# Tuning a minibinder against a DUF2087 protein

The target is a DUF2087 domain-containing protein from Actinomycetota: MSGTEPLEWRAVIALLANARTRTAFAEVVGGAVPSGPEGERALARLTAAGLVEEDAQGRLVVAEDRLRATLKAAAPEPTSGAERFLTRDGRIADYPSRWSDRYLLLHLLAGRLLEPEEDLSEEQLGERLDRVTDDGATLRRYLVDAGLLSRSPDGRSYRRESGPAGE

The starting binder is a 76-residue helical miniprotein: MSSSFLSEKAVKLIEKLMKKLLSGPYTKEEAIEILVEFLEELIKDVENYSEQEFIEFILFAIQILKEKFKREEAAQ

Predicted starting complex, target first:
Amino acid sequence: MSGTEPLEWRAVIALLANARTRTAFAEVVGGAVPSGPEGERALARLTAAGLVEEDAQGRLVVAEDRLRATLKAAAPEPTSGAERFLTRDGRIADYPSRWSDRYLLLHLLAGRLLEPEEDLSEEQLGERLDRVTDDGATLRRYLVDAGLLSRSPDGRSYRRESGPAGE
Amino acid sequence: MSSSFLSEKAVKLIEKLMKKLLSGPYTKEEAIEILVEFLEELIKDVENYSEQEFIEFILFAIQILKEKFKREEAAQ
Repeated sequence: MSGTEPLEWRAVIALLANARTRTAFAEVVGGAVPSGPEGERALARLTAAGLVEEDAQGRLVVAEDRLRATLKAAAPEPTSGAERFLTRDGRIADYPSRWSDRYLLLHLLAGRLLEPEEDLSEEQLGERLDRVTDDGATLRRYLVDAGLLSRSPDGRSYRRESGPAGE
Repeated sequence: MSSSFLSEKAVKLIEKLMKKLLSGPYTKEEAIEILVEFLEELIKDVENYSEQEFIEFILFAIQILKEKFKREEAAQ
């Protein structure tokens, strides 16, 4: 029995709907150990549901592989599906309201428009973004907010980043 | 600014929490409290999210928090 089996997503929701269990979960994510009678009961619920497990060193960790398996078992098309938010000529049709879809769209566009670790002036960046949108300011803001683009300390240039999703 | 396709409430919440989680510095206890608040807001709106969206939001929040602490450990 590996730690890669999907979780019961309704059980995950029920656990996180409880304030004490939610706090205990956040503590495990942050590297703390839930303590006291309530913390220990909450941890027991998290462990019994398979959302929290012990690593090889006996440390408490979130079962991230099981969460990813749960996502994969229910997931739609892979990353290439972000193209559904583009017109046939590669321009942005609409920004998805669902954050995961929006991030995938932004990640796709960053990869198409920018080279890894490329430095661009604001004007050069604007010319790149204009290829896919009439509202480059919004796209630039979204890319920065998503961690896919960073502004230099002096404000003179922008640089493509790999983003917080670890890619 | 935003199009009618965007859930203004959900986008605002996500962007606010993303910016807060990526900013700093925070103590570990403060970061845990931020995550608790984020999870509470997600649960309050659970009917507005698919199963996939809910799990993805949790995974994104976990990853960002772990990267923040990893950077702080490396900076010591």

The binder's helices 2 and 3 lie against a largely nonpolar target surface that includes Trp9, Ile13, Phe25, Val29, Leu67 and Leu71, bordered by the charged Arg22 and Glu64. Its N-terminal loop and helix 1 reach toward the region around target Trp99. All structures and outcomes here are model predictions, untested by experiment.

Each variant is compared with the working design, the best one so far. Mutations always refer to the binder.

## The N-terminal loop and helix 2

The first variant combines Met1Trp and Leu6Asn, and its predicted hold on the target is neither tighter nor looser. Position 1 has no steady contact with either side chain, while Asn6 gives up leucine's packing against target Ser97. That contact seems dispensable, and the starting sequence remains the working design.

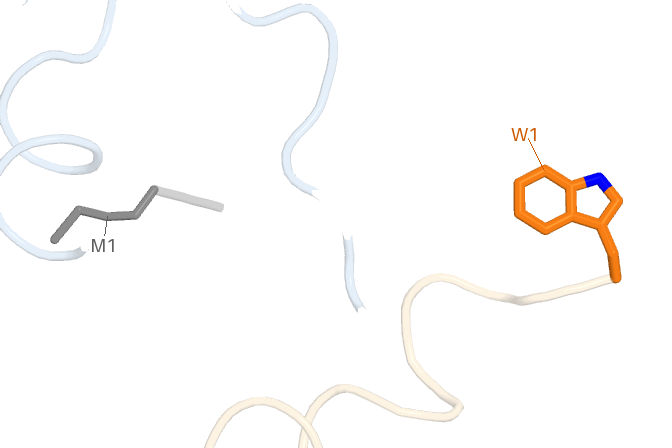
Met1Trp, with the old binder overlaid on the new pose and no target residue near enough to draw; close-ups show old side chains in gray, new ones in orange and target residues in blue. In every panel, a dashed line is a polar contact in that particular model; the text counts only contacts that most of the models share.

For the variant with Phe5Val, Leu35Ile and Glu40Asp, predicted affinity declines sharply. Val5 loses target Asp94, and Ile35 keeps target Ala26 but no longer reaches Val29. Asp40 gains a salt bridge to target Arg22, while binder Glu15 loses one to Arg102. Isoleucine branches closer to the backbone than leucine and may fit poorly here, though no single mutation can be blamed.

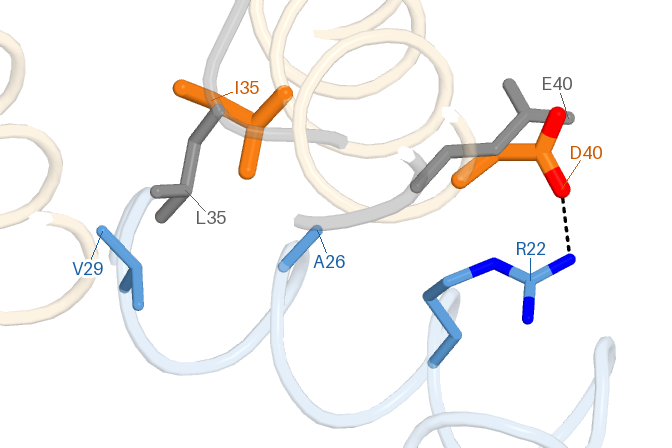
Leu35Ile and Glu40Asp beside target Arg22, Ala26 and Val29.

Swapping in Phe5Asn, Glu40Gln and Glu56Ala is expected to leave binding about as strong. Asn5 also loses target Asp94, so that loss probably does not explain the previous result. Gln40 still packs against target Arg22 and Ala56 against Leu71, suggesting that neither position needs its negative charge. The working design stays.

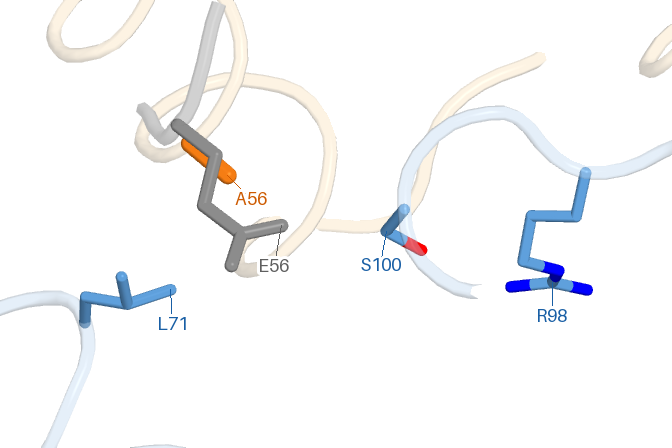
Glu56Ala with target Leu71, Arg98 and Ser100.

## Helix ends and interface edges

If the binder undergoes Glu8Pro and Gln52Asn, the complex is predicted to form more readily. The shorter Asn52 keeps target Leu71, releases Ala74 and Pro76, and moves its backbone hydrogen bond from Ala74 to Lys72. The pose shifts, and binder Phe54 gains packing against target Val12. Position 8 makes no steady contact before or after, although proline can stabilize the start of a helix. Either mutation could be responsible, and both enter the working design.

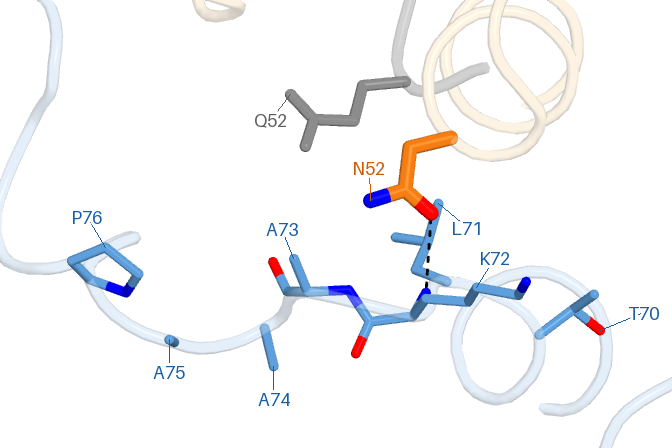
Gln52Asn alongside the target stretch from Thr70 to Pro76.

Next come Phe5His and Val36Asn, which leave the modelled grip essentially unchanged. Position 5 now lacks a steady contact with either residue. Asn36 replaces valine's packing on target Thr23 with hydrogen bonds to Arg22 and Thr23. New hydrogen bonds must repay the cost of shedding water, which may explain the even trade. Neither mutation is kept.

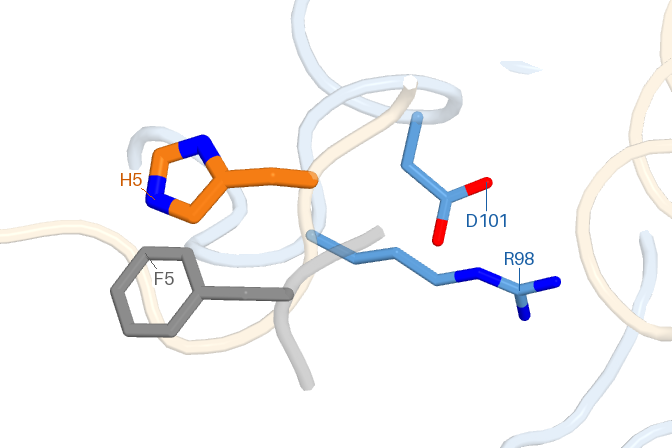
Phe5His with target Arg98 and Asp101.

With Phe5His and Glu51Pro, computed affinity declines. His5 only grazes target Ser97 in a shifted pose. Pro51 still packs against target Trp9, but cannot make glutamate's hydrogen bond to it or its salt bridge to Lys72. Since His5 was just tolerated, the proline is the likelier cause.

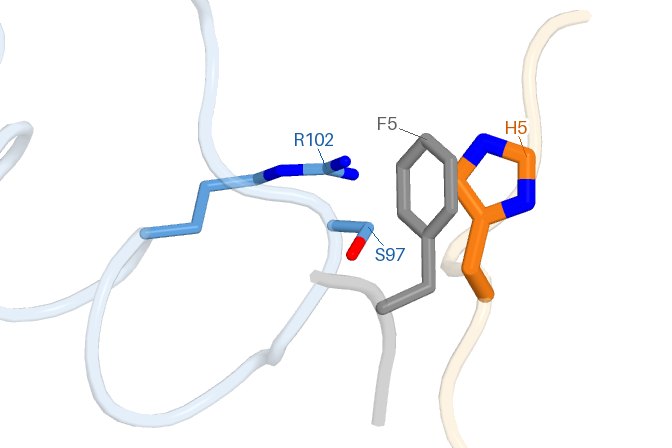
Phe5His with target Ser97 and Arg102, the old binder overlaid on the new pose.

## The helical core and its binding face

Introducing Met18Ala and Ile64Val yields a weaker predicted binder. Neither position steadily touches the target before or after, so direct contacts offer little explanation. The pose shifts and binder Phe60 leaves target Trp99. The smaller side chains may loosen the binder's own packing.

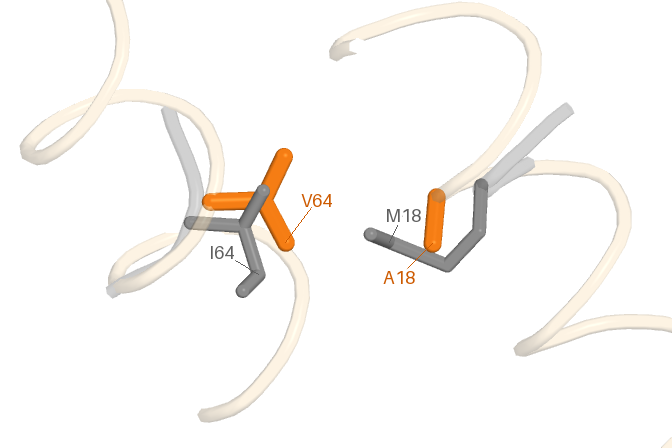
Met18Ala and Ile64Val, with the old binder overlaid on the new pose and no target residue within drawing range.

Given Ile32Leu and Glu56Tyr, the complex is expected to form far less readily. Ile32 rests against target Ala26, Glu27 and Gly30, which Leu32 merely brushes. Tyr56 retains target Leu71, but the pose moves and binder Asn52 loses that residue. A poor leucine fit on this shallow patch, the bulk of tyrosine, or both could be responsible.

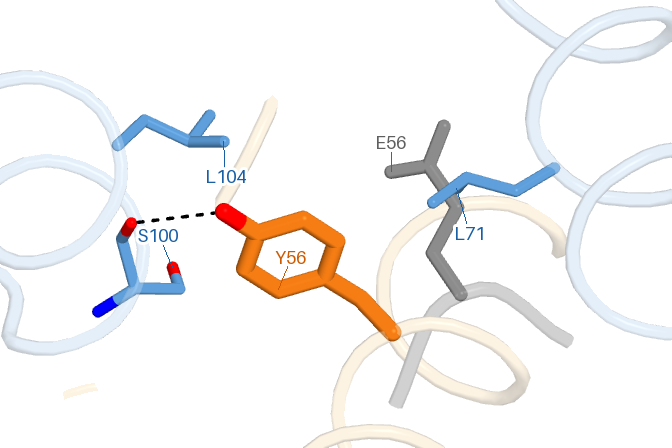
Glu56Tyr with target Leu71, Ser100 and Leu104.

The next change is Ser4Gln, Met18Val and Leu59Lys, and the predicted hold is much looser. No reliable pose emerges, so the new contacts cannot be read. Ser4 and Met18 had no steady target contact, whereas Leu59 packed against target Glu64, Leu67 and Arg68. Burying a charge there is plausibly costly, but shrinking Met18 again may also matter.

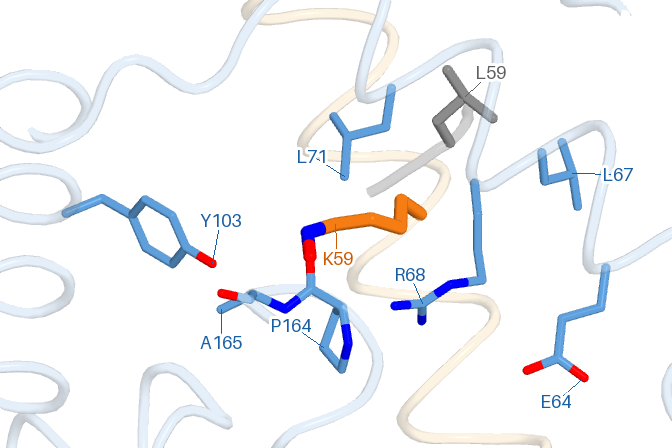
Leu59Lys among target residues including Glu64, Leu67, Arg68 and Leu71.

For the Phe5His, Val36Asn and Phe69Arg variant, predicted affinity holds steady. His5 has no stable contact, and Asn36 again hydrogen-bonds to target Arg22 and Thr23. As the pose shifts, Arg69 exchanges phenylalanine's packing on target Gly30 for a hydrogen bond to the Val29 backbone. This edge appears to accept either chemistry, and the working design is unchanged.

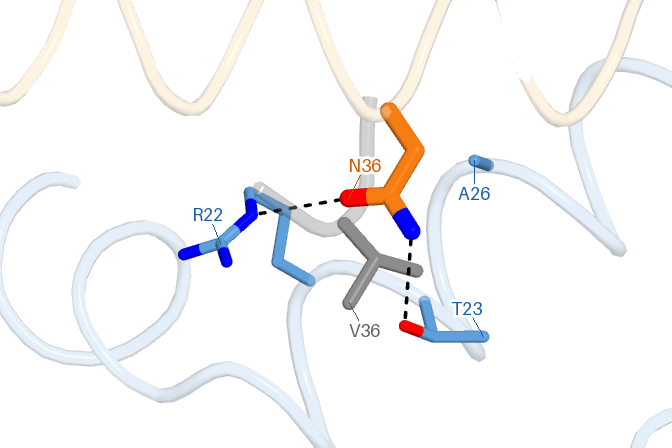
Val36Asn with target Arg22, Thr23 and Ala26.

Swapping in Val36Ile and Phe60Ile is predicted to make a far weaker binder. Ile36 keeps target Thr23 and adds Ala26, but in the shifted pose Ile60 loses the ring's contacts with target Trp99 and Tyr103. The Trp99 contact also vanished in the Phe5His and Val36Asn pair without apparent cost, so Phe60 may matter in other ways, perhaps by supporting the fold. A cost from Ile36 cannot be excluded.

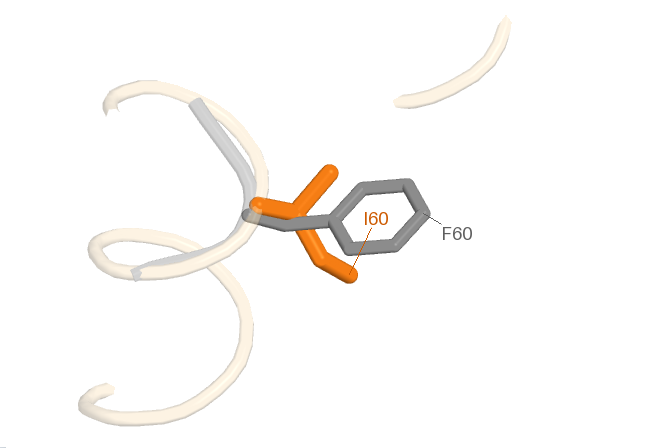
Phe60Ile, with the old binder overlaid on the new pose and no target residue close enough to show.

If the binder takes Phe5His, Ile55Met and Phe69Arg, the modelled complex forms less readily. His5 packs against target Ser97, and Arg69 contacts Gly30 and the Val29 backbone. Met55 meets the same target residues as isoleucine, Leu67, Thr70 and Leu71, yet the pose shifts and binder Phe54 and Ile62 lose target Val12 and Val62, respectively. The other two mutations were tolerated together earlier, which points to the longer, more flexible methionine.

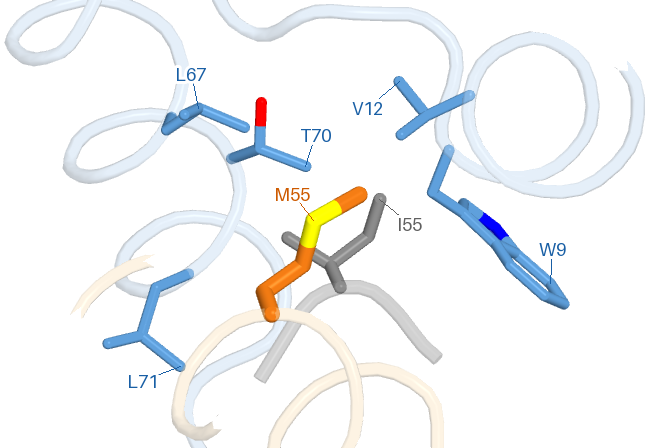
Ile55Met surrounded by target Trp9, Val12, Leu67, Thr70 and Leu71.

Another variant brings Ile32Val, Leu59Phe and Phe60Val, and its computed grip is far looser. Val32 loses target Gly30, and Val60 loses Trp99 and Tyr103. Phe59 keeps target Leu67 but trades Glu64 and Arg68 for Leu71, while binder Ile55 slips off Leu67 in the altered pose. All three positions have appeared in other sharply weakened predictions, though never mutated alone.

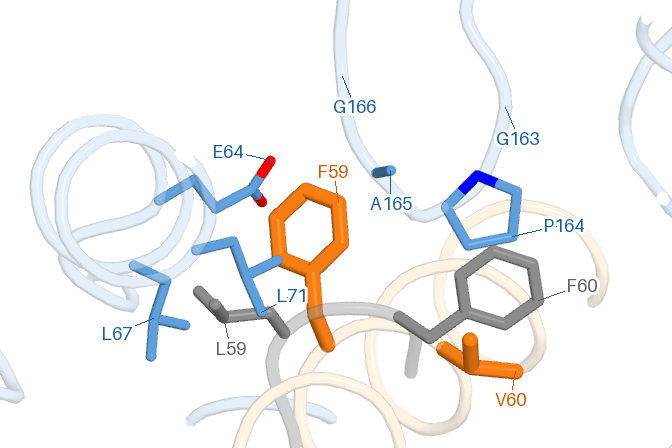
Leu59Phe and Phe60Val with target Glu64, Leu67, Leu71 and Gly163 to Gly166.

## Around the two ends of helix 3

With Ser50Thr, Lys68Val and Phe69Arg, predicted affinity improves. Positions 50 and 68 have no steady target contact before or after, and Arg69 only skims target Val29, Gly30 and Gly31, where phenylalanine packed on Gly30. The pose shifts, with binder Ile14 and Phe60 leaving target Trp99. These contacts do not explain the gain. Arg69 brought no benefit in earlier combinations, so an indirect effect of Thr50 or Val68 is possible. All three join the working design.

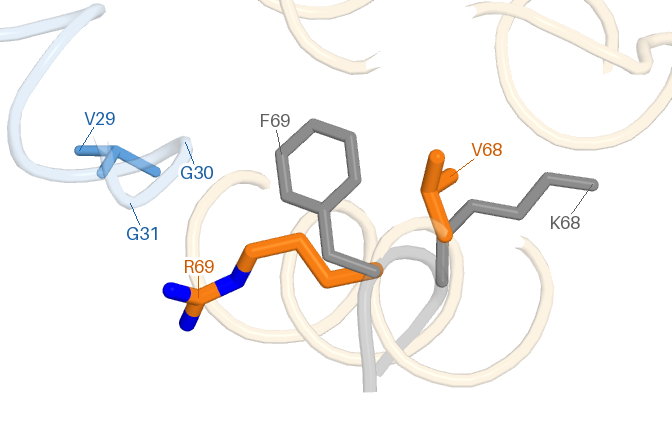
Phe69Arg and Lys68Val with target Val29, Gly30 and Gly31, the old binder overlaid on the new pose.

Introducing Val36Asn and Glu51Pro is expected to weaken binding. Where valine made only glancing contact, Asn36 hydrogen-bonds to target Arg22 and Thr23. The pose shifts, and Pro51 again packs on target Trp9 without glutamate's hydrogen bond. Asn36 was tolerated before, so proline is once more the main suspect, and the variant is set aside.

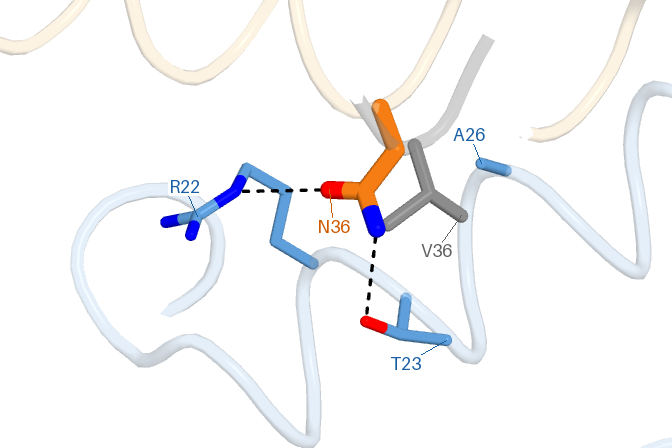
Val36Asn with target Arg22, Thr23 and Ala26, the old binder overlaid on the new pose.

## The interface as a whole

The best design carries Glu8Pro, Ser50Thr, Gln52Asn, Lys68Val and Phe69Arg. It is predicted to bind far better than the start, with a confidently modelled interface.

Its sequence is: MSSSFLSPKAVKLIEKLMKKLLSGPYTKEEAIEILVEFLEELIKDVENYTENEFIEFILFAIQILKEVRKREEAAQ

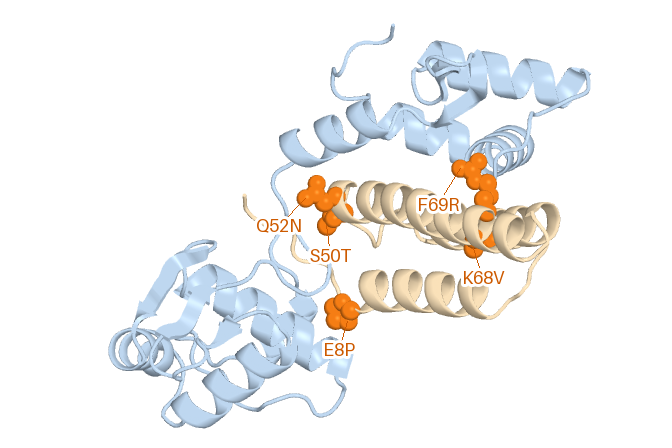
The final complex, with the target pale blue, the binder pale orange and the mutated side chains as orange spheres.

The predictions favor closely fitted nonpolar side chains on helices 2 and 3. Binder Ile32 and Leu35 cover the target patch from Ala26 to Gly30, Leu39 and Ile58 meet Phe25, and Ile43 and Phe54 share Ile13 and Leu16. Binder Ile55 and Leu59 pack on target Leu67, while Ile62 and Leu65 rest on Val29. Several of these were never varied, so their importance is inferred from the structure.

At the border, the predictions favor binder Glu51 hydrogen-bonding to target Trp9, retain Lys66 paired with Glu64, and suit a short Asn52 beside Leu71. Binder positions 5, 36, 40 and 69 tolerate polar replacements, but extra hydrogen bonds alone promise little.

The models argue against proline at binder position 51, lysine or phenylalanine at 59, and reshaping the side chains at 32, 35 or 55. They also favor keeping Met18, Phe60 and Ile64 full-sized, although none steadily touches the target in the final complex. Because every variant combines mutations, these preferences remain inferences.